# Substitutions in a minibinder against a Pseudomonas HigA2-like protein

The target was a HigA2-like helix-turn-helix domain-containing protein from Pseudomonas, and the sequence used may represent just one domain. Its modelled binding site combined an extended N-terminal strand with a neighboring surface of helices and loops.

Target sequence: MIEVEAGRGYVYTDLSDPEAEEMLVKAQTVSSIIRLIEEKGLSLGDAARLACVPQVQLSKLLIGRFQTNALSDLEEMRKKIRDGKNT

Starting sequence of the 92-residue minibinder: SKLFFFVWLRKKKGRFHLRIIVDEDGKVIQTLTITMPDSEKNLGKVAIKAVEENLSPELAKEFKKAVKGGDKLNKKLKPGQMVMFDPDDDDQ

Co-folded model of the target and the binder:
């Protein structure tokens, strides 16, 4: 049987599935990183430099491959890109 | 505005769990969770049907575009993976 459940925004609707809730927060964090890169006009190399990660690691995030990244690491990358200056 | 679709496939207890996260301008505006038997062979078809039945016509149109009628989803998404689909680009 195929079952479908819909929700809106960040809603803690099923605390029995904490992996799914964490992945939702990870996706939002990565989306924020993408927006910051665009807003600041950063190249992928410059964004990786600001985030202090290899460029290949950042490029995997940008194509949606981040399920194994710790949320705290993603949040730190976002902070470094947000707070960093590209001089 | 800019839309992204994050699609995450998990296999748990003989079931596929497919989660579609709709992101607009950095904000998650919609989610769908689709549970099906792990024998299901056409995840793209299931995802499109679920989106058409549960989301606005505008979002359904953009989702179908982003996944190339389902073929891109079937090709790229494996259990344990999340993939981002961009309706305006093949590889974003």

All structures were computed, and every effect came from comparing predicted interfaces, not from measurement. Each design made one substitution in the working design, meaning the best sequence up to that point.

## Q30R

In the binder's third strand, Q30 hydrogen-bonded to the backbone of target G7. Replacing it with arginine was predicted to be tolerated, but brought no gain and was not kept. R30 preserved the bond and lay against target R8, where the added packing may have been offset by repulsion between the positive charges.

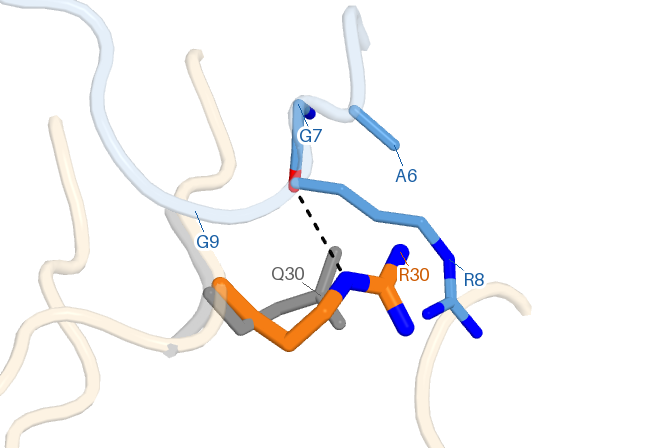
Q30R beside target A6, G7, R8 and G9, with the old side chain gray, the new one orange and target residues blue. Here and below, any dashes link polar atoms that lie close in one sampled model; some don't hold up in repeat predictions, and the text doesn't count them.

## Q30G

Glycine at the same position removed the side chain that reached target G7. Predicted binding was about the same, so glutamine stayed. G30 only grazed target G7 and G9, while binder Q81 gained a hydrogen bond to target R65. Together with the arginine result, this suggested that little depended on this side chain.

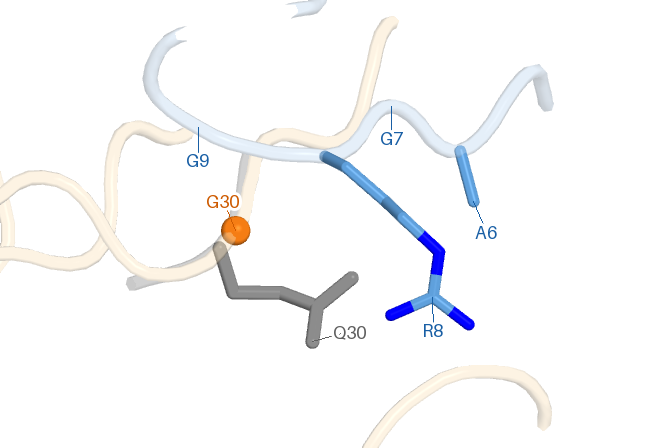
Q30G with the target segment from A6 to G9.

## L32V

Further along the third strand, binder L32, which rested on target A6, was shortened to valine. The calculation was indifferent, and leucine remained. V32 made only faint contact with target V4, E5 and A6, and binder Q30 lost its bond to target G7. Binder N54 now packed against target A6, perhaps compensating.

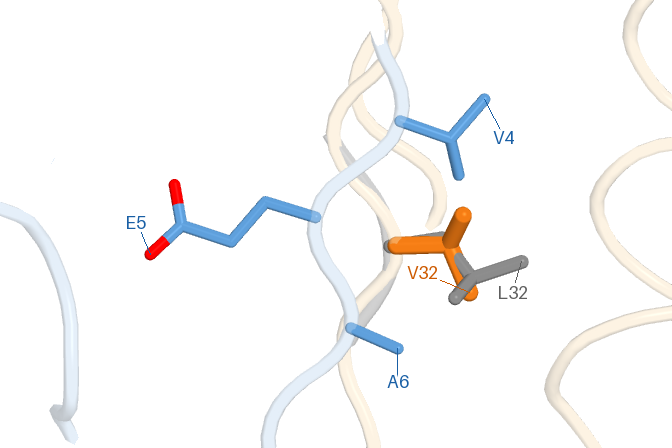
L32V alongside target V4, E5 and A6.

## R15A

R15, in the binder's second strand, hydrogen-bonded to the backbone of target M1. Trimming it to alanine left predicted binding essentially unchanged, and the substitution was not adopted. A15 had no consistent partner on the target. Chain ends are often mobile, so a bond to the first residue may have been worth little.

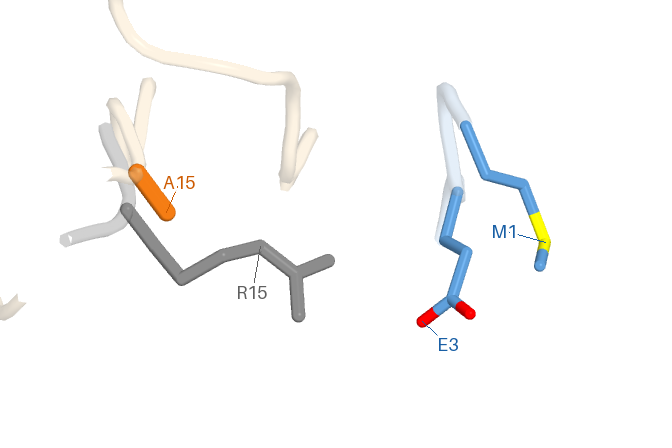
R15A near target M1 and E3.

## R10V

In the binder's first strand, R10 formed salt bridges with target D17 and E19. Valine here was predicted to be damaging and was set aside. The binder could no longer be placed reliably on the target, so no new contacts could be read. A short, uncharged side chain cannot pair with those acidic residues, which probably explained the loss.

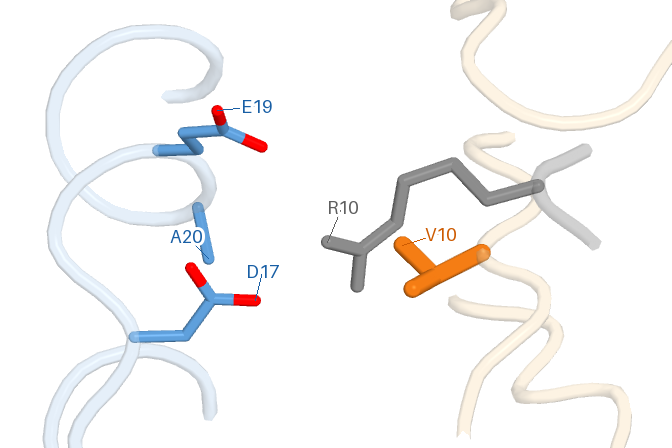
R10V with target D17, E19 and A20.

## G80N

Binder G80, in the fourth strand, used its backbone to hydrogen-bond with target Q67. Asparagine was neither favored nor disfavored by the calculation, and the starting sequence remained the working design. N80 merely brushed target Q67, suggesting that the original bond was dispensable.

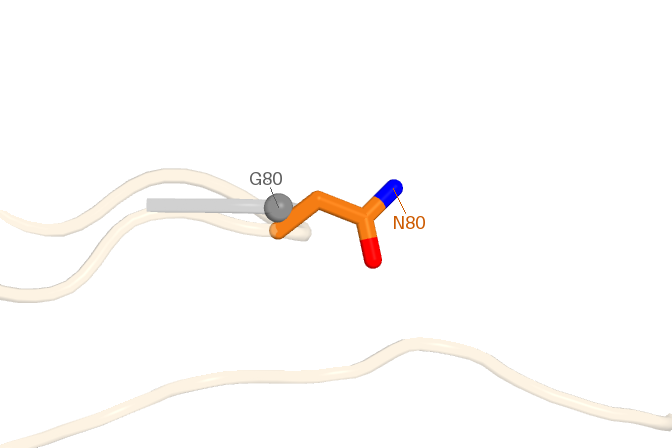
G80N, with no target residue near enough to be drawn.

## M84K

Also in the fourth strand, binder M84 packed against target I63 and shared a backbone hydrogen bond with it. With lysine in its place, predicted binding was much stronger, and this became the working design.

K84 kept both interactions, as lysine's long hydrocarbon stem can pack much like methionine. The differences lay elsewhere. Binder F6 gained contact with target V30 and G64, and binder R19 bonded to the backbone of target A20. Meanwhile, binder V28 and Q30 lost their respective contacts with target L24 and G7. The interface may have settled into a better fit, but the contacts at position 84 did not explain so large a gain.

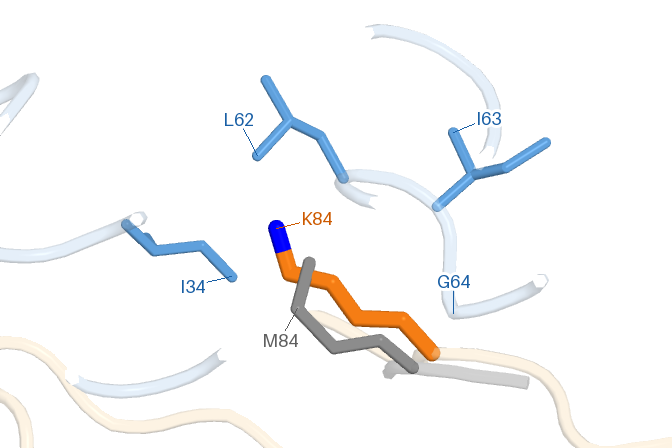
M84K among target I34, L62, I63 and G64.

## T35S

T35, in the binder's third strand, paired backbone to backbone with target E3. Serine was predicted to be tolerated without advantage, so the working design kept threonine. The pairing survived, and binder K84 picked up contact with target I34. A main-chain bond presumably had little need of threonine's methyl group.

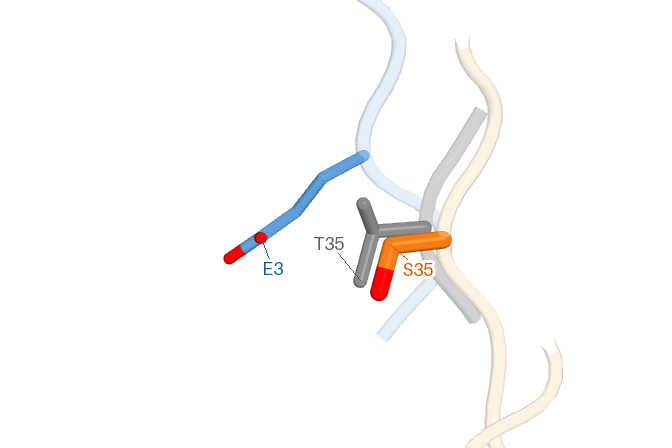
T35S next to target E3.

## F6H

From the first strand, binder F6 nestled against target A27, V30, G64 and F66. The calculation disfavored a change to histidine, which was dropped. The binder adopted a different pose, with H6 lying against target L24. A smaller, more polar ring probably suited the original, largely nonpolar patch less well.

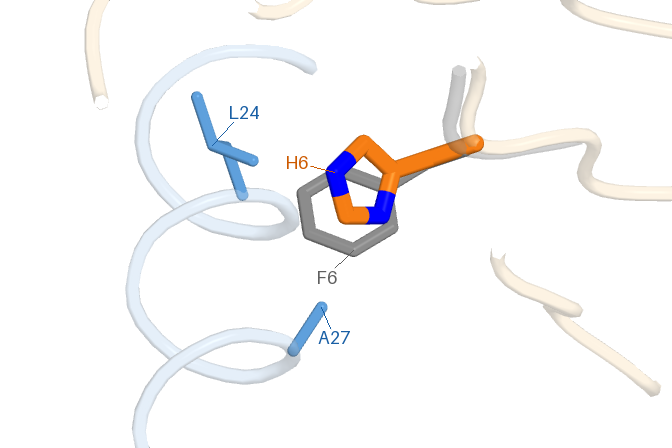
F6H with target L24 and A27, the previous binder superimposed on the new pose.

## F4L

Nearby in the first strand, binder F4 leaned on target I34. Predicted binding was much weaker with leucine, and phenylalanine was retained. L4 scarcely reached target S31 and I34. Binder F6 traded target V30 and G64 for S31, and binder R19 lost its bond to target A20, although binder V28 regained target L24. The contacts that had arrived with M84K were thus gone, suggesting that the large ring helped to seat the surrounding interface.

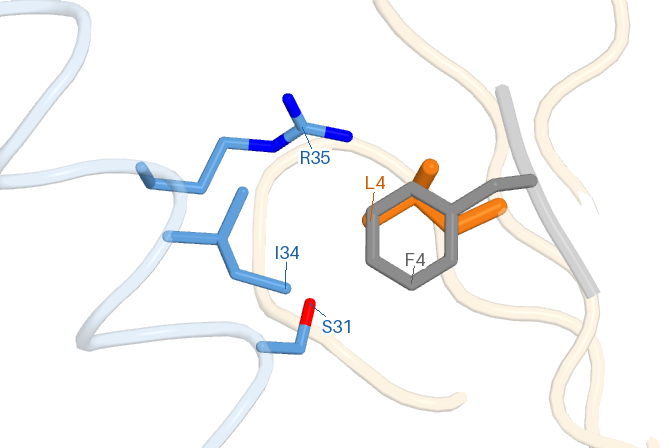
F4L facing target S31, I34 and R35.

## G26T

G26, in the loop between the binder's second and third strands, made a backbone hydrogen bond to target Q28. Threonine weakened predicted binding and was not carried forward. T26 lay against target R35 instead, and binder V28 also lost its backbone bond to target Q28. Binder D23 gained a salt bridge to target R35, and binder F4 and K84 added packing, so new contacts alone were no guarantee of improvement. Glycine may have allowed a turn that a branched residue could not easily adopt.

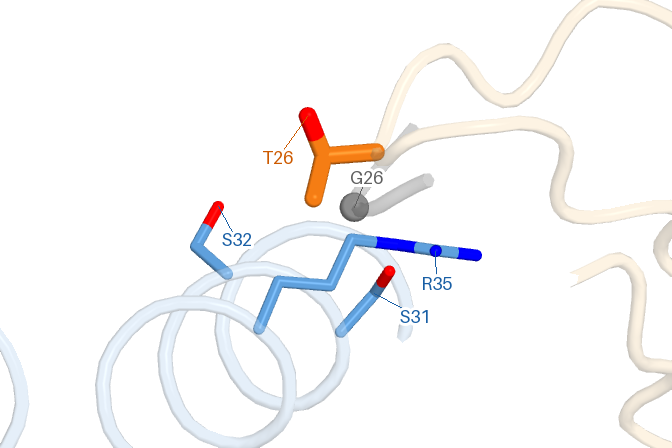
G26T near target S31, S32 and R35.

## D23I

In the second strand, binder D23 hydrogen-bonded to target S31. Exchanging it for isoleucine was predicted to be advantageous, and the substitution joined M84K in the working design. I23 packed against target S31, while binder F6 lost contact with target V30. Burying a charge is costly, so a well-fitting nonpolar group may have been worth more than the hydrogen bond. Isoleucine also branches at its beta carbon, a shape that suits strands.

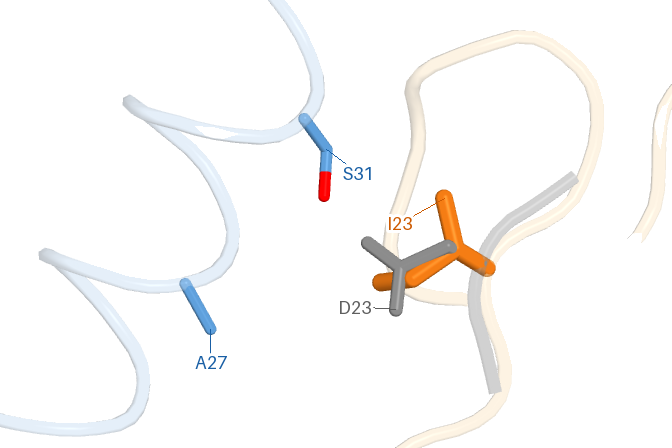
D23I opposite target A27 and S31.

## I29N

Binder I29, in the third strand, shared a backbone hydrogen bond with target G9. Asparagine made no appreciable difference to predicted binding and was not kept. N29 maintained the bond, which probably explained the tolerance. Elsewhere, binder D25 swapped its salt bridge with target R35 for a backbone hydrogen bond, binder K84 reached target I34, and binder I21 lost target A27.

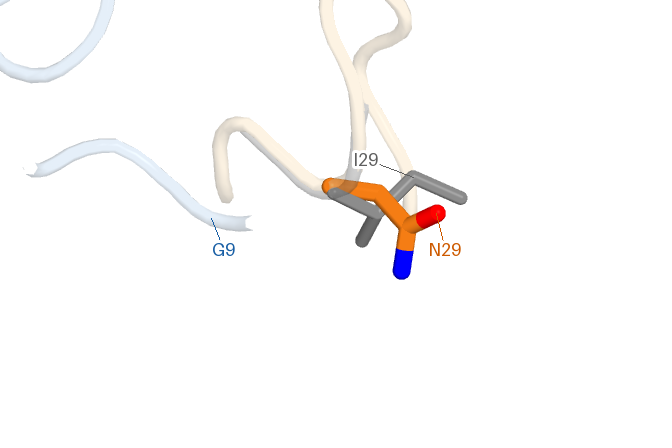
I29N beside target G9.

## M82W

M82, in the binder's fourth strand, fitted against target M23 and F66. Tryptophan was strongly disfavored by the calculation, so methionine stayed. W82 touched the same target residues plus A27 and Q67, and these contacts did not account for the drop. Possibly the bulky, rigid ring fitted poorly in a space to which flexible methionine could adapt.

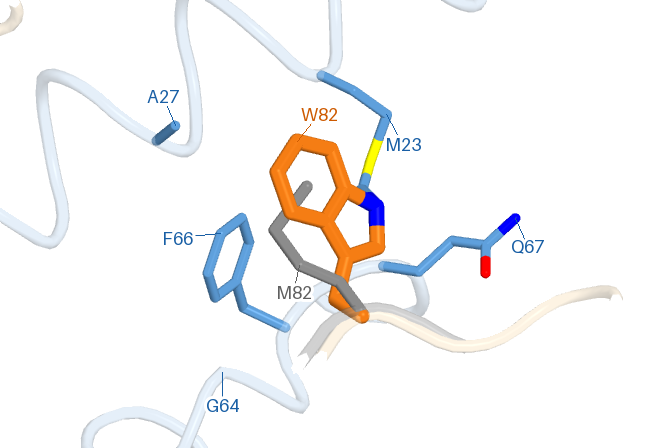
M82W among target M23, A27, G64, F66 and Q67.

## I23L

Back in the second strand, binder I23, which lay against target S31, became its isomer leucine. Predicted binding was weaker, and isoleucine was retained. L23 still touched target S31, which also gained packing from binder F4 and a backbone hydrogen bond from binder G26. The contacts offered no clear cause, but hydrophobicity alone seemed insufficient, and the position of the branch may have mattered.

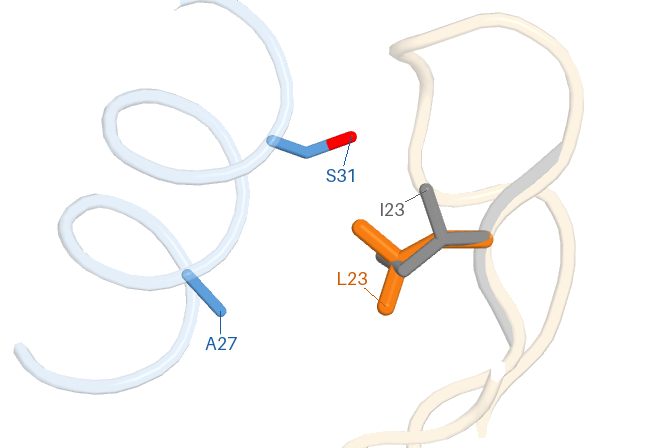
I23L with target A27 and S31.

## F6V

In the working design, first-strand F6 contacted target A27, G64 and F66. Valine was predicted to be severely damaging and was rejected. No dependable arrangement of the complex emerged. Since both polar histidine and small, nonpolar valine fell short, the position probably needed size and hydrophobicity together.

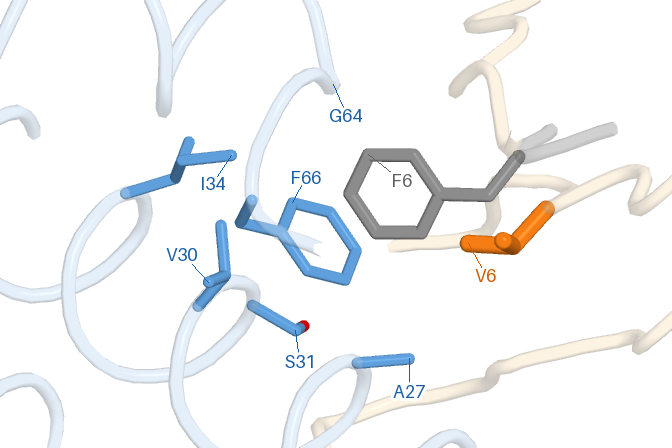
F6V with target A27, V30, S31, I34, G64 and F66.

## The design carrying D23I and M84K

The best design overall combined D23I with M84K, and its predicted binding was much stronger than that of the start. Its interface was modelled with confidence.

Final sequence: SKLFFFVWLRKKKGRFHLRIIVIEDGKVIQTLTITMPDSEKNLGKVAIKAVEENLSPELAKEFKKAVKGGDKLNKKLKPGQMVKFDPDDDDQ

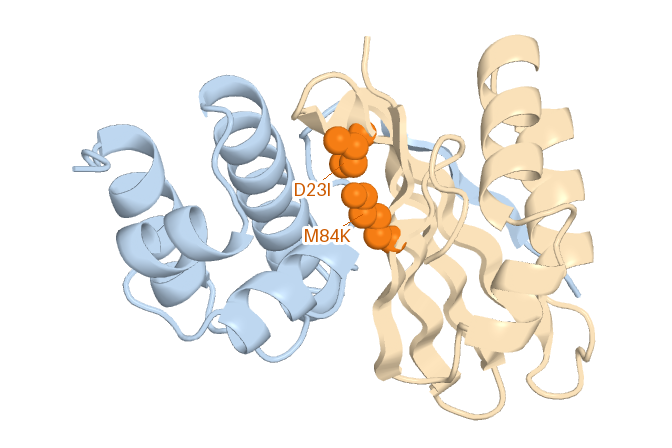
The whole final complex, with the target pale blue, the binder pale orange and the side chains from D23I and M84K as orange spheres.

## What the predictions favored against this target

Across the target's helices and adjoining loops, the predictions favored nonpolar side chains of particular shapes. These were binder F4 against target I34, binder F6 against target A27, G64 and F66, binder M82 against target M23 and F66, and binder I23 against target S31. They also favored positive charge at binder position 10, facing target D17 and E19, glycine in the binder's loop at 26, and lysine over methionine at 84, though the reason for that preference remained unclear.

The binder's third strand held the target's N-terminal segment largely through backbone pairing, and the side chains tried at binder positions 29, 30, 32 and 35 mattered little, as did those at 15 and 80. The changes to avoid in the binder, by these calculations, were shrinking either phenylalanine, putting a polar ring at 6 or a bulky one at 82, replacing R10 or G26 with a short branched residue, and using aspartate or leucine in place of I23.